# Minibinder replacements against a Lactococcus winged helix-turn-helix protein

Target, a winged helix-turn-helix domain-containing protein from Lactococcus: MIKRGDEMPKISQSERILQFIKEKGSITRLQAANEIGAFELSARIVELEREGYLFLKEPIKVKNRYGDTVRVVRYSLFGE

Starting minibinder, 75 residues: MKINAKAFIRFFKKDPKAAVDQLVELALKSGDVKEFMFVHLELFEDVAKTDDEEIIKSYITLGRILKAINIAQNQ

Folding the sequences together gives this model.
Amino acid sequence: MIKRGDEMPKISQSERILQFIKEKGSITRLQAANEIGAFELSARIVELEREGYLFLKEPIKVKNRYGDTVRVVRYSLFGE
Amino acid sequence: MKINAKAFIRFFKKDPKAAVDQLVELALKSGDVKEFMFVHLELFEDVAKTDDEEIIKSYITLGRILKAINIAQNQ
């Protein structure tokens, strides 16, 4: 007898990031940390690029929790 | 290869110079510039609606660069 929830395969952070981008359209480092627990987004993107994925890396301005404007990169999937 | 033109068009409209730089880099890496030339063609509808000089200049520049890459990759 197989218990579904206890025996599901682990999905890598890179795979979770790709799934997030496909579902939501893009990802930033704040979303990666908050939604996935991934704290090294750029490294995971490099790993995916080595697998053949192409990303757009849009510099954008967002507000942090203190109201400061910060510059982050928004990654979206350009080609696969 | 499957290309997401809508994501690029959104990026181009906000920051045309950065978008041109990135598309050129990707086109050089790919070795198949034709997919990127279709993205350039898709941009025209948005470029035709604007008086933004930087968008217009960047569109023209992108077209010239993509053509040059196409020639170089097919020689």

The site lies mainly on the target's strands. Target L54, L56 and F78 offer a hydrophobic surface, with P59 and the charged K57, E58 and R74 nearby, and exposed backbone offers hydrogen bonds. The starting binder meets this site with its N-terminal loop and helices 1 to 3.

Every structure, gain, loss and neutral effect described here is a computational estimate, not a measurement. Each design is made from and compared with the template, the best design so far.

## F11Q

The predicted effect of F11Q on binding is strongly detrimental. In helix 1 of the binder, F11 rests against target L56, E58 and P59. With glutamine there, the binder cannot be placed reliably. A flexible, polar amide probably cannot stand in for the ring's broad nonpolar surface.

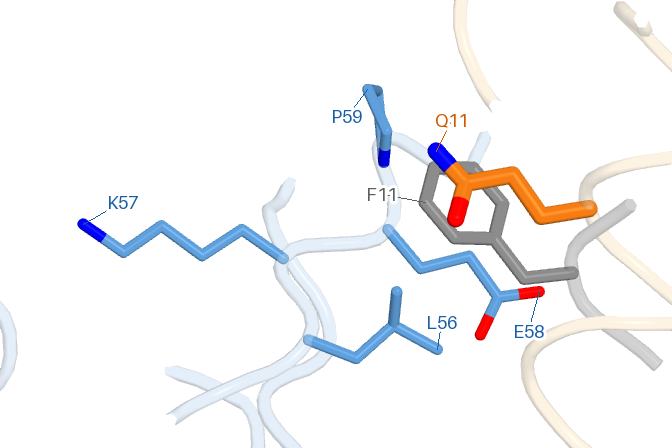
F11Q beside target L56, K57, E58 and P59, with the old side chain gray, the new one orange and target residues blue. In every panel, a dashed line is a polar contact in that particular model; the text goes by what most predictions agree on, which may be fewer bonds.

## F11Y and L26H

The predicted binding outcome for F11Y with L26H, relative to the template, is a gain. Binder Y11 keeps target L56 and E58, gives up P59 and hydrogen bonds to the K57 backbone. In helix 2, binder H26 retains leucine's contacts with target L54 and F78 and adds a hydrogen bond to the F55 backbone. Binder K14 also gains a salt bridge with target E58.

Both new rings combine packing with a polar bond, but neither can be credited alone. This design becomes the template.

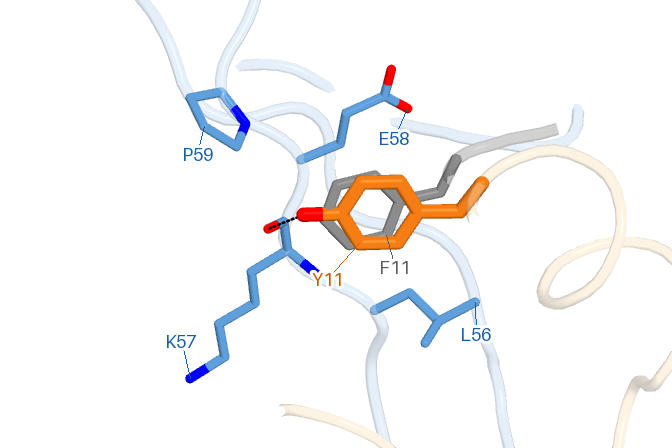
F11Y with target L56, K57, E58 and P59.

## A18N

Carrying A18N, the binder is expected to attach less firmly. Its A18, in helix 2, has no lasting target contact, and asparagine only grazes target P59. The contacts explain little, though asparagine's lower helix propensity may matter.

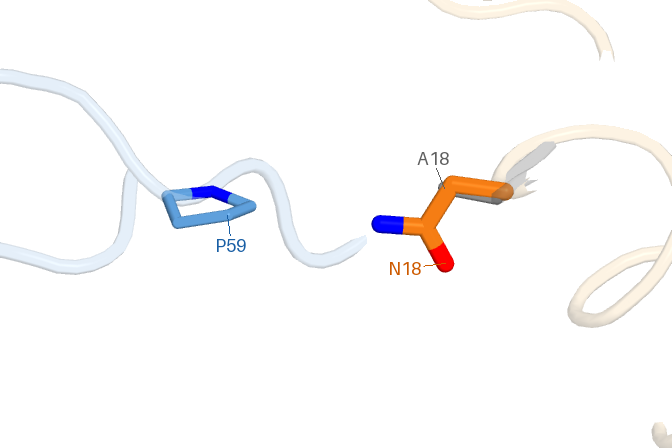
A18N near target P59.

## R64D

Due to R64D, the modelled interaction is undermined. Neither residue at this helix 4 position holds a contact with the target, so the interface offers no explanation. Reversing the charge might disturb the binder's own helix or its longer-range electrostatics.

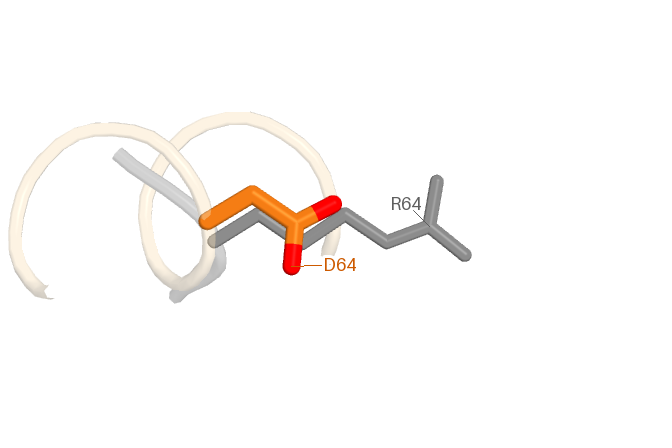
R64D, with no target residue close enough to draw.

## N4V

The computed effect of N4V is sharply unfavorable. In the binder's loop, N4 hydrogen bonds to the backbone of target L77 and meets target F78 through both packing and a backbone-to-backbone bond. Valine lies against target L56, L77 and F78 but makes neither bond.

The binder shifts: its M1 and I3 leave target L54 and F78, and its K2 loses a backbone bond with target E80. New contacts of binder I3 with target G25 and binder Y11 with target P59 apparently cannot compensate.

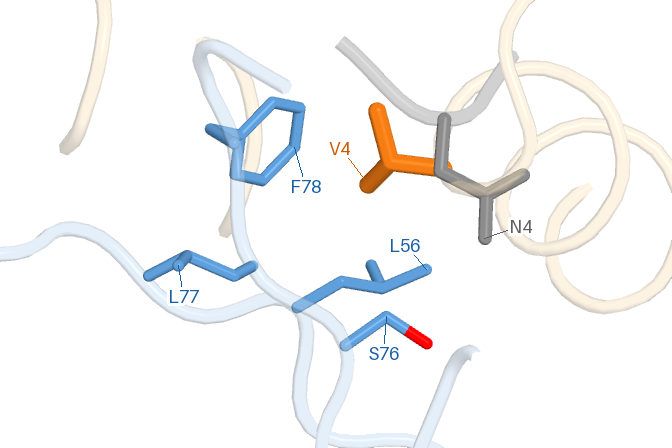
N4V with target L56, S76, L77 and F78, the old binder overlaid on the new pose.

## I3T and Q22R

Against the template, the predicted outcome for I3T with Q22R is a loss. The binder sits differently, and its loop residue 3 trades target F78 for K57. In helix 2, binder Q22 touches target K57 and bonds to its backbone, whereas arginine hydrogen bonds to target S76 and the L77 backbone and leans on F78. Either the more polar loop or the longer, charged side chain could drive the rearrangement.

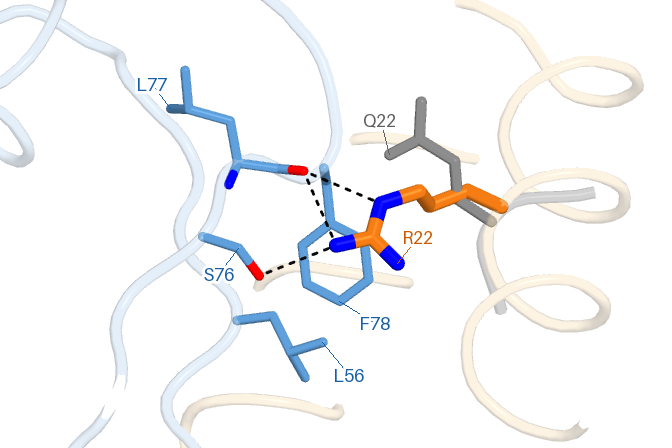
Q22R with target L56, S76, L77 and F78, the old binder overlaid on the new pose.

## F36M

With F36M, the binder is predicted to attach far less firmly. Its F36, in helix 3, spans target L54 and F78, while methionine reaches only F78. Binder R10 also moves away from the like-charged target R74, without rescuing the design. A rigid, flat ring seems to cover this patch better than a flexible chain.

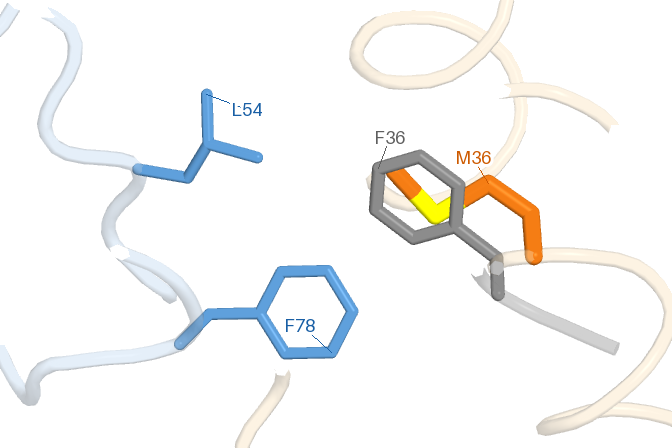
F36M with target L54 and F78.

## F8K

Due to F8K, the predicted interaction is severely undermined. Binder F8, in helix 1, presses against target L56 and F78, and the lysine design has no dependable docking arrangement. The likely cost is losing aromatic packing while putting a charge against a hydrophobic surface.

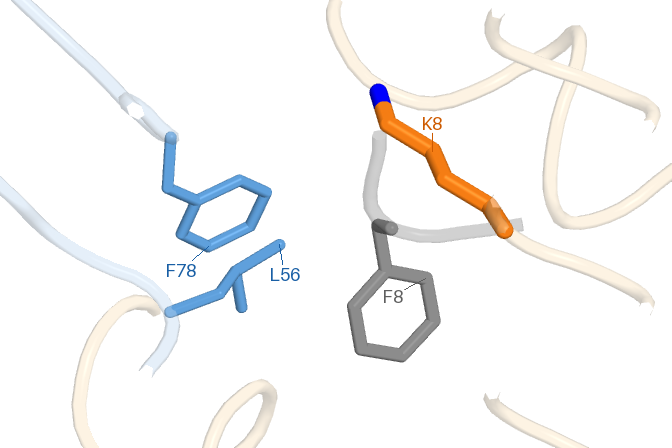
F8K overlaid on the earlier design's pose, with target L56 and F78.

## N4D

The modelled effect of N4D on binding is strongly detrimental. Aspartate keeps the packing and backbone pairing with target F78 but loses the hydrogen bond to the L77 backbone. Binder R10 again leaves target R74. Neither aspartate nor valine has asparagine's side-chain hydrogen bond donor, which suggests that the amide helps seat the loop in this template.

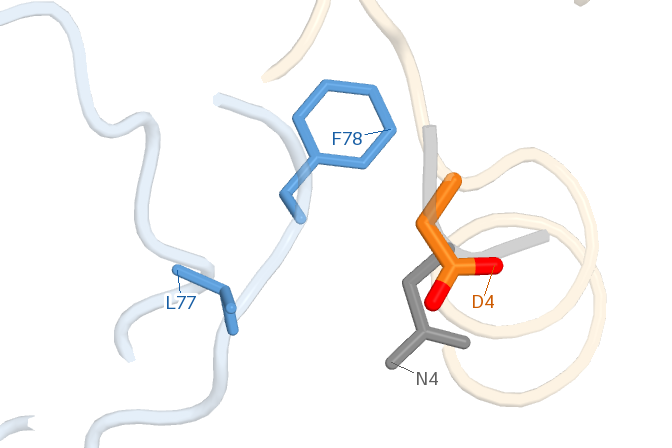
N4D with target L77 and F78.

## A7P

The computed binding outcome for A7P, compared with the template, is a gain. In helix 1, binder A7 only brushes target L56, S76 and L77, whereas proline settles against L56 and S76. Proline often disrupts helices, but this early in one it may be tolerated, adding nonpolar surface and rigidity.

Binder Y11 loses target L56, and binder N4 loses its packing against target F78 and its bond to L77, so that bond is not always required. This design becomes the template.

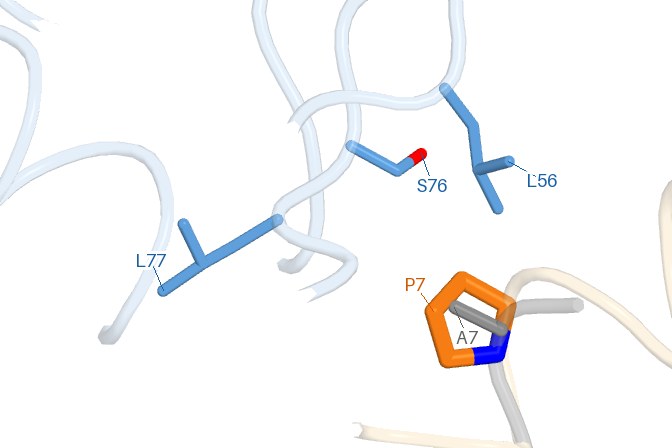
A7P with target L56, S76 and L77.

## A18N in the P7 template

Carrying A18N, this binder is also expected to attach less firmly. Neither alanine nor asparagine keeps a target contact here. The repeat is consistent with a cost within helix 2 itself.

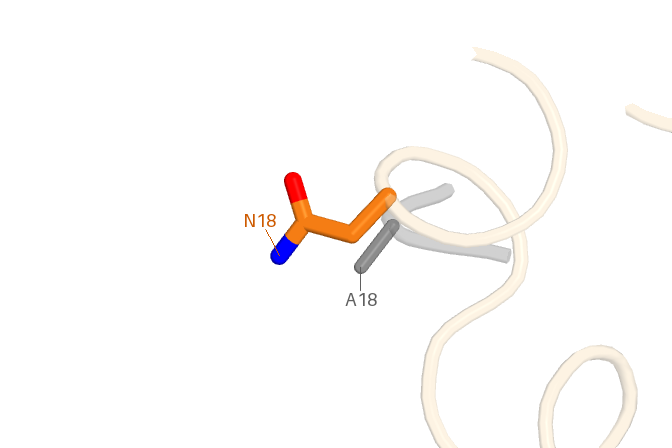
A18N, with no target residue near enough to show.

## Y11H

Due to Y11H, the computed interaction is weakened. Both rings lie against target E58, but binder K14 loses its salt bridge to that residue. Histidine's smaller, more polar ring may suit this spot less well, and the role of the lost bridge is uncertain.

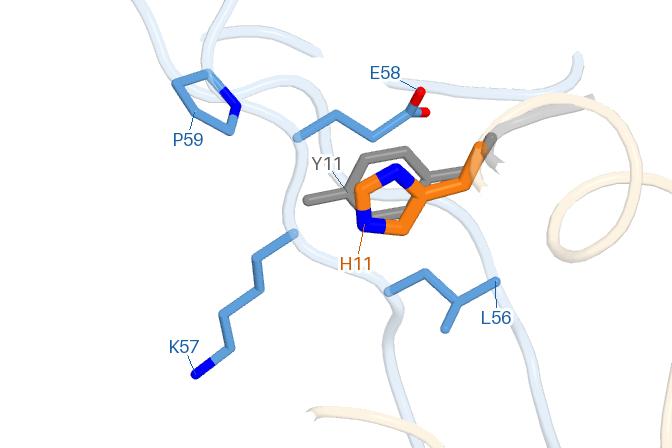
Y11H with target L56, K57, E58 and P59.

## K14G and Q22R

The predicted effect of K14G with Q22R is detrimental. In helix 1, binder K14 pairs with target E58, despite lying near the positive R74, and binder Q22 holds target K57. Neither new residue keeps a target contact, and the binder docks differently. Glycine may loosen the helix. Both designs containing Q22R change pose and lose ground, but neither isolates it.

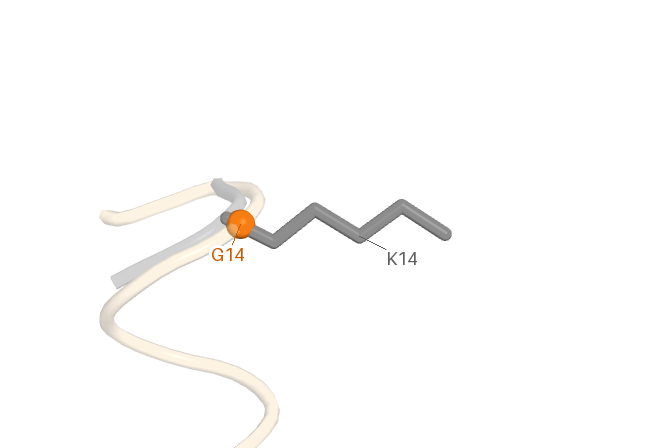
K14G, the old binder overlaid on the new pose, with no target residue in drawing range.

## I3V

With the template as the comparison, the modelled outcome for I3V is a loss. Both loop residues touch target F78, so the contacts do not distinguish them. Valine is one carbon smaller and may fill the space less completely.

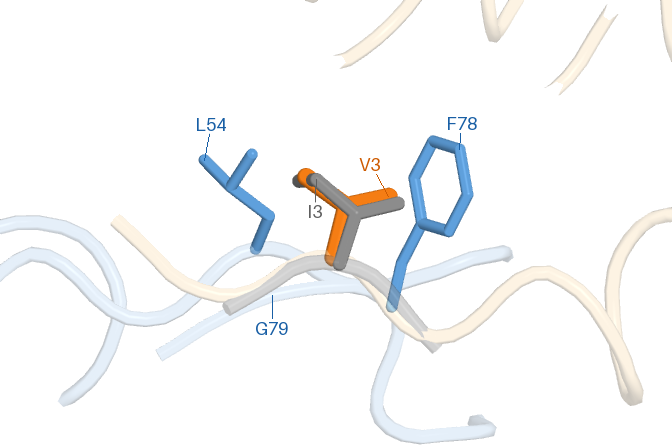
I3V with target L54, F78 and G79.

## R10N

Carrying R10N, the binder is predicted to hold the target less firmly. Its R10, in helix 1, hydrogen bonds to target S76 while sitting near the like-charged R74. The shorter asparagine makes no persistent contact. Losing arginine's reach appears to cost more than any relief from repulsion returns.

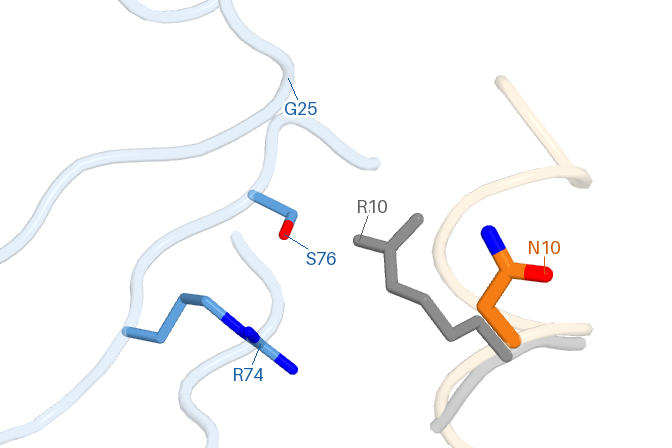
R10N with target G25, R74 and S76.

## Y11F

Due to Y11F, the predicted interaction is reinforced. In this template, binder Y11 touches only target E58 and no longer bonds to the K57 backbone. Restoring phenylalanine recovers target L56 and P59 as well. That broader packing seems to outweigh losing binder P7's contact with target S76 and binder K14's salt bridge with target E58. This design becomes the template.

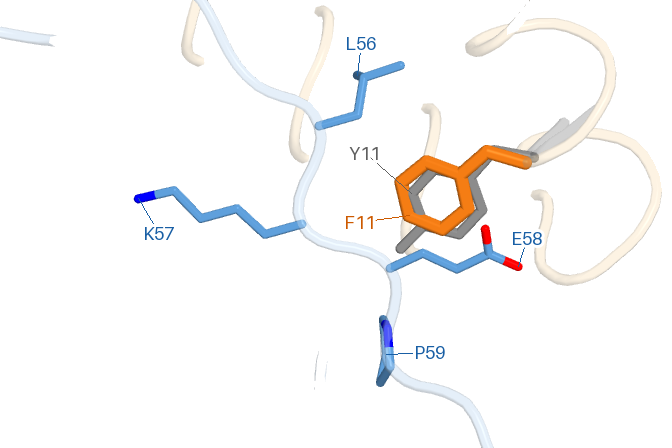
Y11F with target L56, K57, E58 and P59.

## M1T

The computed effect of M1T on binding is roughly neutral. At the binder's N-terminus, methionine lies against target L54, while threonine meets target G79 instead. The end of the loop appears able to trade one contact for the other, and the template keeps M1.

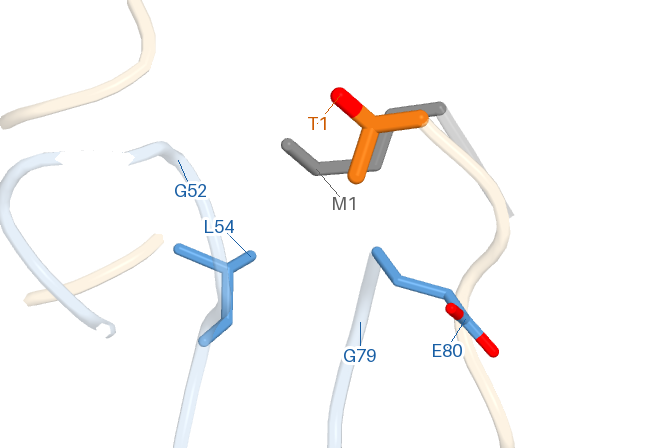
M1T with target G52, L54, G79 and E80.

## The final design and what the target favors

The best design carries A7P and L26H, with position 11 back at phenylalanine, and is predicted to bind far better than the start, with a confidently modelled interface.

Final sequence: MKINAKPFIRFFKKDPKAAVDQLVEHALKSGDVKEFMFVHLELFEDVAKTDDEEIIKSYITLGRILKAINIAQNQ

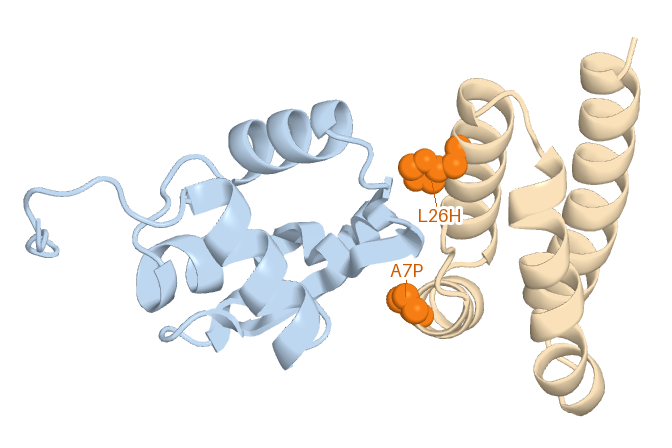
The final complex, with the target pale blue, the binder pale orange and side chains that differ from the start as orange spheres.

The predictions favor aromatic cover of the target's hydrophobic strand surface: binder F8 on target L56 and F78, binder F36 on target L54 and F78, and binder F11 across target L56, E58 and P59. Binder L23 and V39 add aliphatic packing around target F78, and the compact binder P7 meets target L56.

They also favor hydrogen bonds to the target's backbone. Binder K2 and N4 pair their backbones with target E80 and F78, while binder Q22 and H26 bond to target K57 and F55, although neither of those two positions is tested alone. The binder does best with isoleucine at 3, asparagine at 4 and arginine at 10, which ends up in a salt bridge with target E58. Position 1 tolerates threonine.

The largest predicted penalties come from removing the rings at binder positions 8, 11 and 36 or replacing N4. The predictions also favor keeping binder A18 and R64, so a position without target contacts is not necessarily free to change.